Researcher: The target is 2-amino-4-hydroxy-6-hydroxymethyldihydropteridine diphosphokinase from Eubacteriales: MKAEEAYIALGSNIGNRFENIQNAIKAISMIENTTVIKLSKIYETDPVGYVEQDKFLNMVVKIKTGLDPWALLERLQNIEIMLKRERTIRWGPRTIDLDILTYDDLVLNHPKLTIPHPEMLKRAFVLIPLRDIDPNIKFNGIGIDDYIKNCSDRHTVVLYKAFI

The starting minibinder is: MNKNEPKLLVFYDEDGEPIAYHRLDPEIKTKEQILKKYEGAIKLFEKRGFTFEFSEEAEELLKKLEK

Where do they meet?

Modeller: The binder's second strand pairs with the target's Val107 and Asn109 through backbone hydrogen bonds, while its first helix lies against the target's Asp68, Trp70 and Leu106. All structures and outcomes here are computed, not measured. Changed residues are always the binder's, and the partners they touch are the target's.

Researcher: The first trial puts phenylalanine in place of Ile19, backbone-paired with Asn109; asparagine in place of Lys43, which lacks a steady partner; and tyrosine in place of Phe45, against Trp70 and Leu106. Would that give me a better binder?

Modeller: No, a far worse one is predicted. No reliable binding arrangement emerges, so contacts cannot explain why.

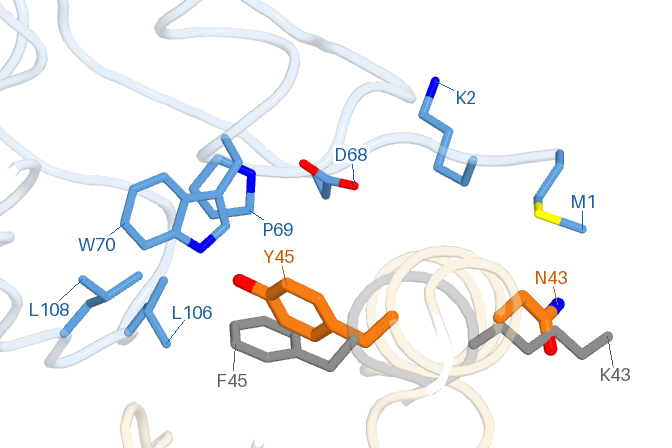
Tyrosine in place of Phe45 and asparagine in place of Lys43, near target Trp70 and Leu106, with old side chains gray, new ones orange and target residues blue. Only one of the repeated predictions is pictured each time, with dashes for its possible hydrogen bonds; the text goes by what most predictions agree on, which may be fewer bonds.

Researcher: Take isoleucine in place of both Phe11, which grazes Leu106, and Phe50, which rests on Trp70. Gain, loss or neutral?

Modeller: A large predicted loss, with the binder's placement uncertain. Either ring might support the fold or interface.

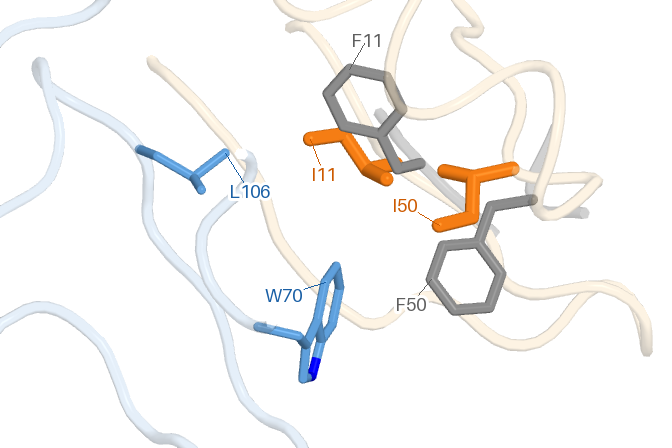
Isoleucine in place of Phe11 and Phe50, overlaid on the earlier pose near target Trp70 and Leu106.

Researcher: Next come tyrosine in place of His22, which hydrogen-bonds to Asp105 and touches Leu106; asparagine in place of Gly40, skimming Lys2 and Glu4; and methionine in place of Phe45, against Trp70 and Leu106. Does affinity rise or fall?

Modeller: Predicted affinity rises sharply, making this the best design so far. Tyr22 covers Asp104 through Leu106 and hydrogen-bonds to Asp104, Asn40 meets Lys2 and hydrogen-bonds to Glu4, and Met45 keeps both nonpolar partners. Broader coverage may help, though no change is isolated.

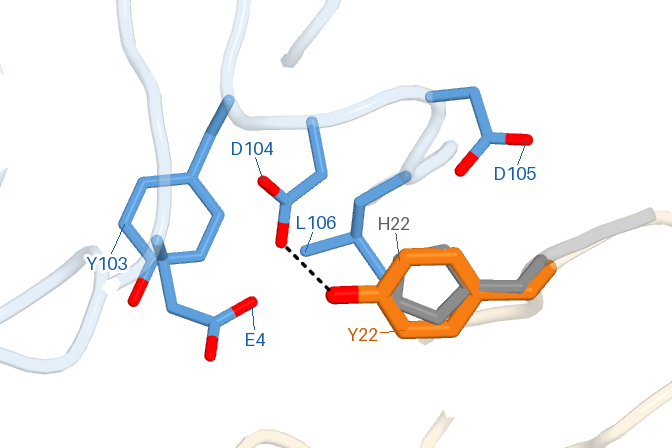
Tyrosine in place of His22, near target Asp104, Asp105 and Leu106.

Researcher: Is that outperformed with arginine in place of Met45, on Trp70 and Leu106, and glutamine in place of Lys67, brushing Asn109?

Modeller: No, it is predicted to underperform badly. Both new residues only graze the target, and binder Tyr22 and Asn40 lose their hydrogen bonds. A charge probably suits the greasy Trp70 patch poorly.

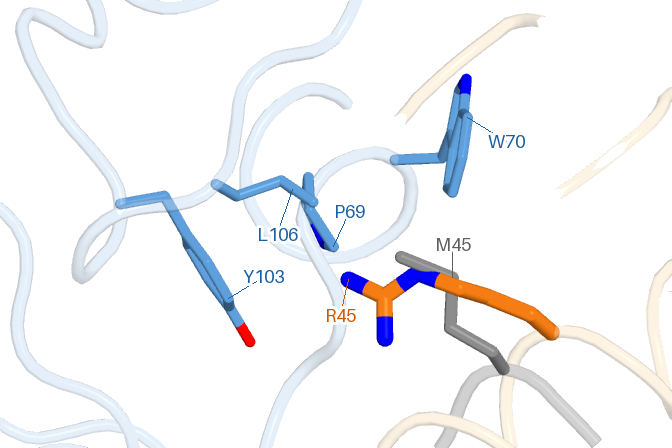
Arginine in place of Met45, near target Trp70 and Leu106.

Researcher: Would I improve binding with proline in place of Tyr22, spanning Asp104 through Leu106, and phenylalanine in place of Asn40, touching Lys2 and Glu4?

Modeller: No, modelled binding is worse. Phe40 touches more of the target, and binder Arg23 and Lys37 engage Asp105, but Pro22 retains only Leu106, which binder Met45 loses. Proline's small ring probably cannot replace tyrosine's coverage.

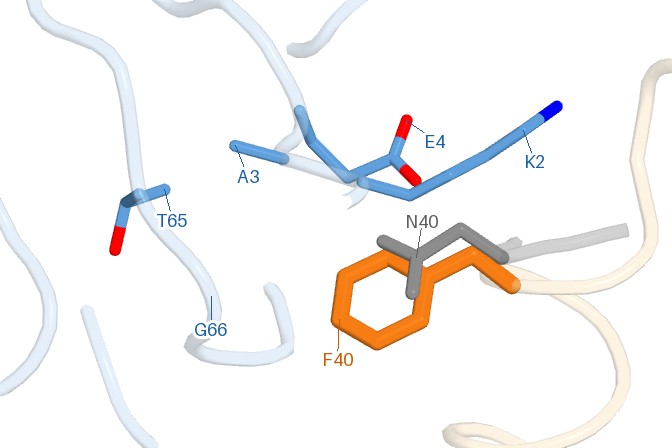
Phenylalanine in place of Asn40, near target Lys2, Glu4 and Gly66.

Researcher: How would you label phenylalanine in place of Arg23, grazing Asp105, with lysine in place of Leu44, against Asp68?

Modeller: A predicted loss. Phe23 meets Val107, and Lys44 forms a salt bridge with Glu4 and hydrogen bonds to Gly66 and Tyr103, while binder Tyr22 loses Asp104. The new bonds may not repay stripping water from lysine.

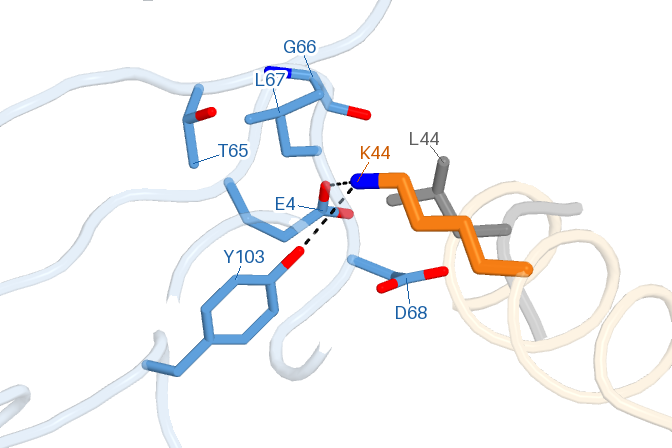
Lysine in place of Leu44, near target Glu4, Gly66 and Tyr103.

Researcher: Is affinity gained or lost with histidine in place of Leu44, on Asp68, and serine in place of Phe50, on Trp70?

Modeller: Much is lost in the prediction, and no dependable complex appears. Removing the ring beside Trp70 is again a suspect.

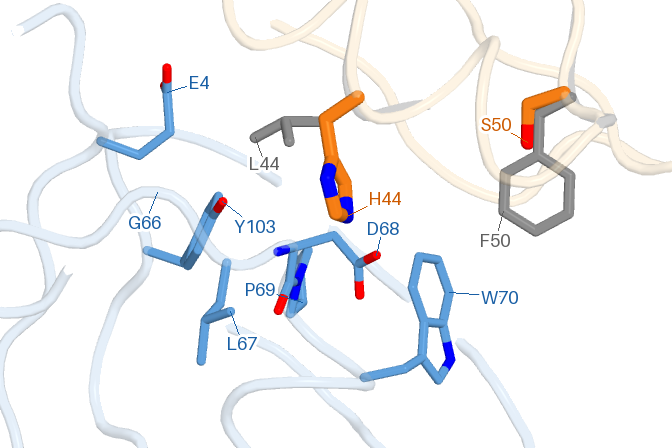
Histidine in place of Leu44 and serine in place of Phe50, overlaid on the earlier pose near target Asp68 and Trp70.

Researcher: Consider asparagine in place of Arg48, which salt-bridges Asp68 and lies on Trp70, with histidine in place of Leu65, whose backbone hydrogen-bonds to Asn109. Does that come out ahead?

Modeller: No, it is predicted far behind. Asn48 keeps Trp70 and hydrogen-bonds to Asp68, but His65 has no lasting contact and binder Tyr22 loses Asp104. Losing the charge pair or the Asn109 bond may matter.

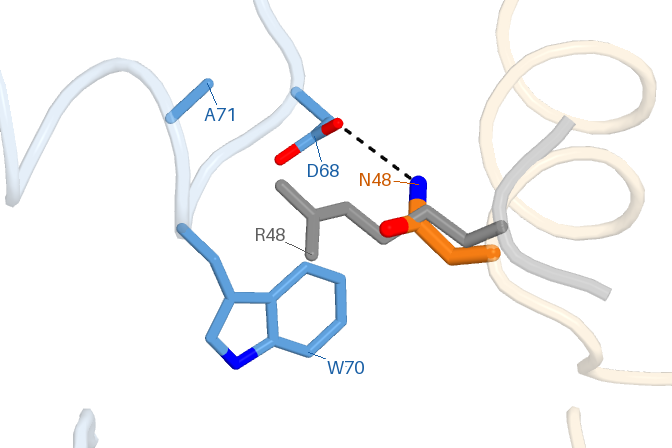
Asparagine in place of Arg48, near target Asp68 and Trp70.

Researcher: Suppose I order glutamine in place of Tyr22, along Asp104 through Leu106; tyrosine in place of Asn40, by Lys2 and Glu4; and histidine in place of Arg48, on Asp68 and Trp70. A better binder?

Modeller: No, a far worse one is expected. Its placement is too uncertain to assign a cause.

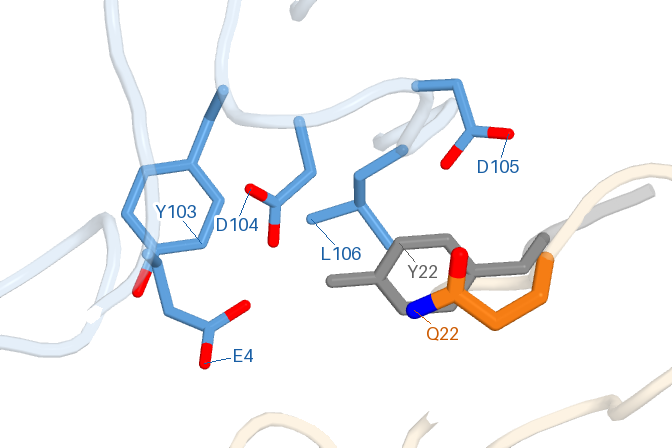
Glutamine in place of Tyr22, overlaid on the earlier pose near target Asp104 through Leu106.

Researcher: Gain, loss or neutral for tyrosine in place of Leu44, touching Asp68, and isoleucine in place of Leu65, backbone-bonded to Asn109?

Modeller: A predicted gain, and both changes carry forward. Tyr44 reaches Asp68, Pro69, Trp70 and Tyr103, while Ile65 keeps the backbone bond. The broad ring plausibly fills this surface better. Binder Tyr22 loses its Asp104 bond, suggesting that bond is dispensable.

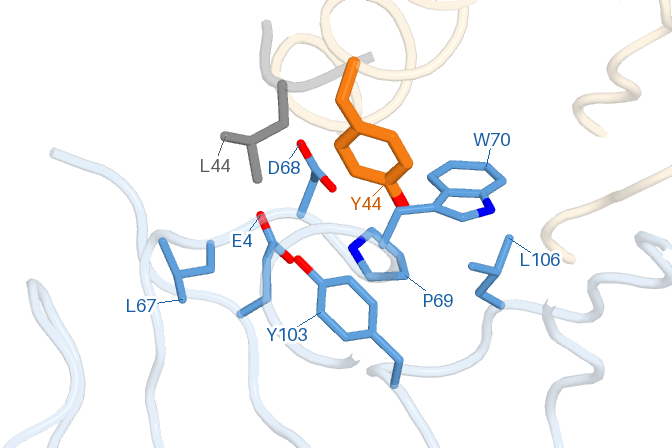
Tyrosine in place of Leu44, near target Pro69, Trp70 and Tyr103.

Researcher: What happens to affinity with lysine in place of Asn40, now on Lys2, and alanine in place of Arg48, now on Trp70?

Modeller: Computed affinity falls. Lys40 reaches Glu4 and Gly66, and Ala48 still touches Trp70, but binder Ile65 loses its Asn109 bond. Alanine probably covers less of the tryptophan.

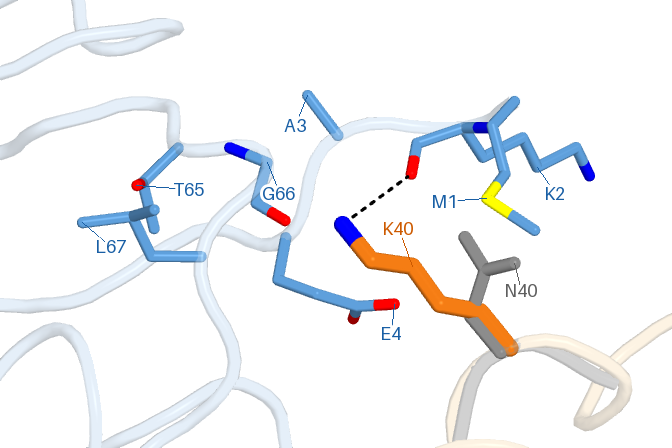
Lysine in place of Asn40, near target Glu4 and Gly66.

Researcher: Now take threonine in place of Lys37, backbone-bonded to Lys2; leucine in place of Tyr38, without a steady partner; and tyrosine in place of Arg48, on Trp70. Does this outperform the best design so far?

Modeller: No, modelled binding is far weaker. Tyr48 keeps Trp70, but Thr37 and Leu38 hold no contact, and the binder shifts, its Arg23 gaining Asp105 and its Ile65 losing the Asn109 bond. The altered helix may seat differently.

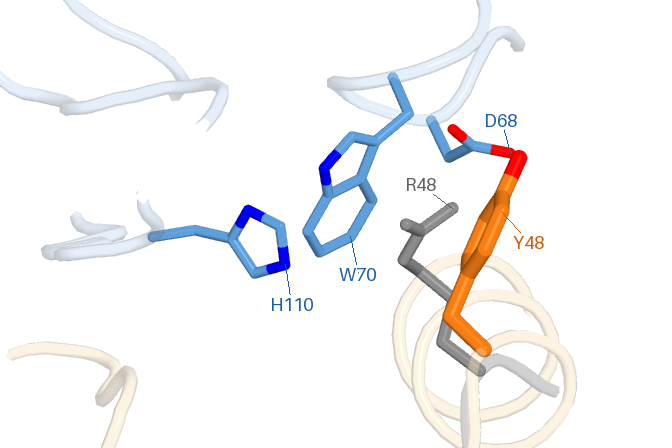
Tyrosine in place of Arg48, near target Asp68 and Trp70.

Researcher: Would serine in place of Tyr22, on Asp105 and Leu106, and valine in place of Glu66, skimming Val107, serve me better?

Modeller: No, predicted binding is much worse. Ser22 merely brushes Asp105, Val66 has no steady partner, and binder Ile65 loses its Asn109 bond. Serine is probably too small to cover Leu106.

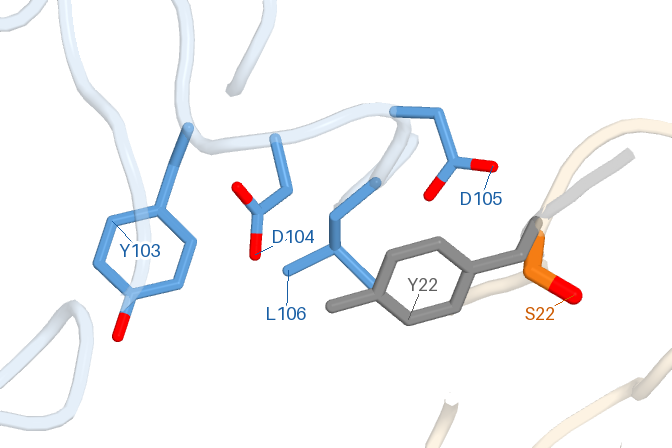
Serine in place of Tyr22, near target Asp105 and Leu106.

Researcher: Label arginine in place of Tyr44, covering Asp68 through Trp70 and Tyr103, with lysine in place of Glu66, grazing Val107.

Modeller: A computed loss. Arg44 salt-bridges Glu4 but leaves Pro69, Trp70 and Tyr103, and Lys66 only skims the target. As with lysine at 44, charge pairing seems a poor substitute for nonpolar contact.

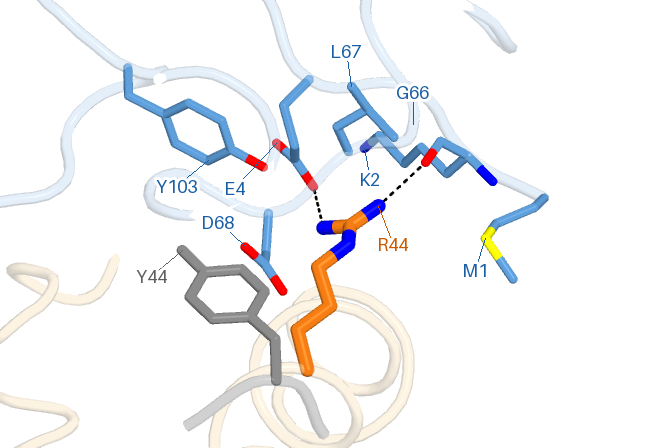
Arginine in place of Tyr44, near target Glu4 and Asp68.

Researcher: Does affinity move with isoleucine in place of both Phe54 and Leu62, neither steadily touching the target?

Modeller: It is predicted to rise, and both changes are kept. Neither isoleucine gains a partner, so contacts do not explain it; packing within the binder might.

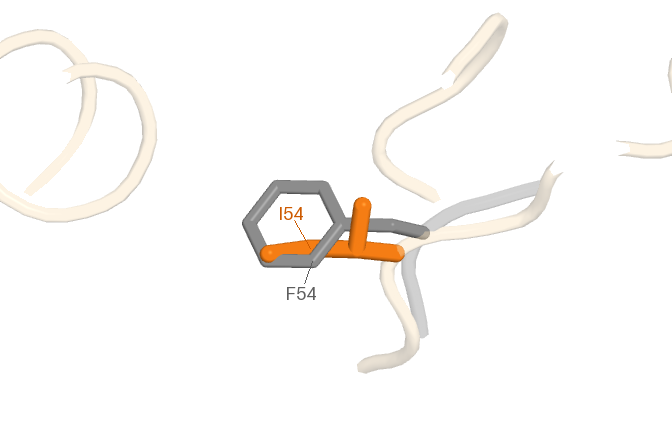
Isoleucine in place of Phe54, with no target residue close enough to draw.

Researcher: Is that bettered by glutamine in place of Tyr44, now on Asp68 through Trp70, and proline in place of Phe50, on Trp70?

Modeller: No, predicted binding falls far short. Gln44 retains only Asp68, Pro50 disengages, and binder Met45 loses Leu106. Taking two rings away from Trp70 likely undermines the nonpolar cluster.

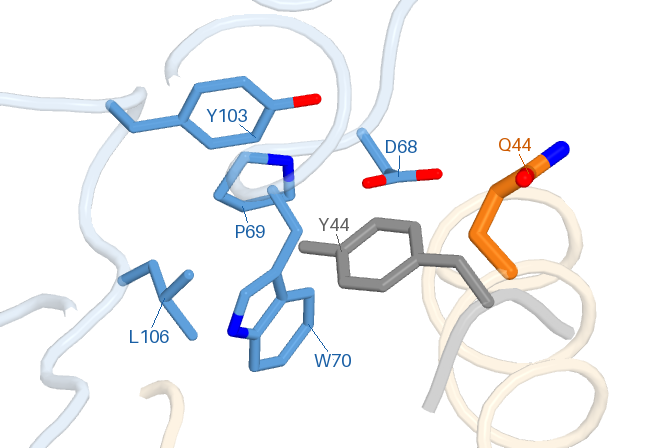
Glutamine in place of Tyr44, near target Asp68, Pro69 and Trp70.

Researcher: Would I get a better binder with phenylalanine in place of Tyr21, paired with Val107; threonine in place of Asn40, now grazing Lys2 and Glu4; and glutamate in place of Arg48, on Trp70?

Modeller: No, a worse one is predicted. Phe21 and Glu48 keep those contacts, and Thr40 brushes Lys2. Glutamate may be repelled by the target's nearby Asp68.

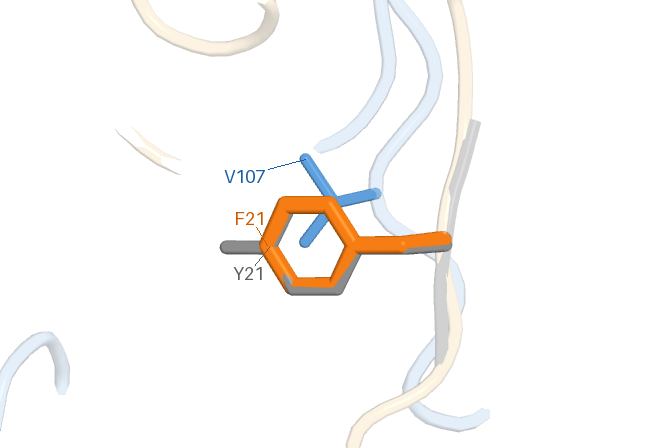
Phenylalanine in place of Tyr21, beside target Val107.

Researcher: Which design is best overall?

Modeller: The one carrying Tyr22, Asn40, Tyr44, Met45, Ile54, Ile62 and Ile65, predicted to bind far better than the start: MNKNEPKLLVFYDEDGEPIAYYRLDPEIKTKEQILKKYENAIKYMEKRGFTFEISEEAEELIKKIEK

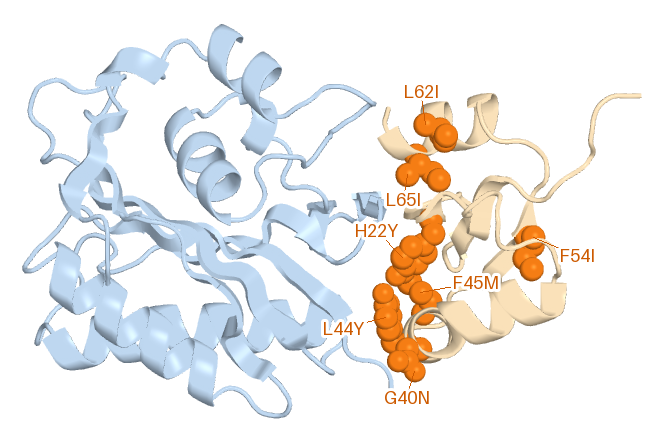
The final complex, target pale blue and binder pale orange, with side chains that differ from the start as orange spheres.

Researcher: What does this target want from a binder?

Modeller: The predictions favor a paired strand beside a nonpolar cluster. Binder Ile19 and Tyr21 make backbone bonds to Asn109 and Val107, Ile65 adds another to Asn109, and Ala20 rests on Leu108. They favor a broad ring at binder position 22 over Asp105 and Leu106. Around the target's Trp70, they favor aromatics at 44 and 50, nonpolar methionine at 45 and arginine's long chain at 48.

They disfavor shrinking 22, positive charge at 44 or 45, removing the ring at 50 and replacing Arg48, even where new polar bonds appear. Because changes always come in groups, each preference remains an inference.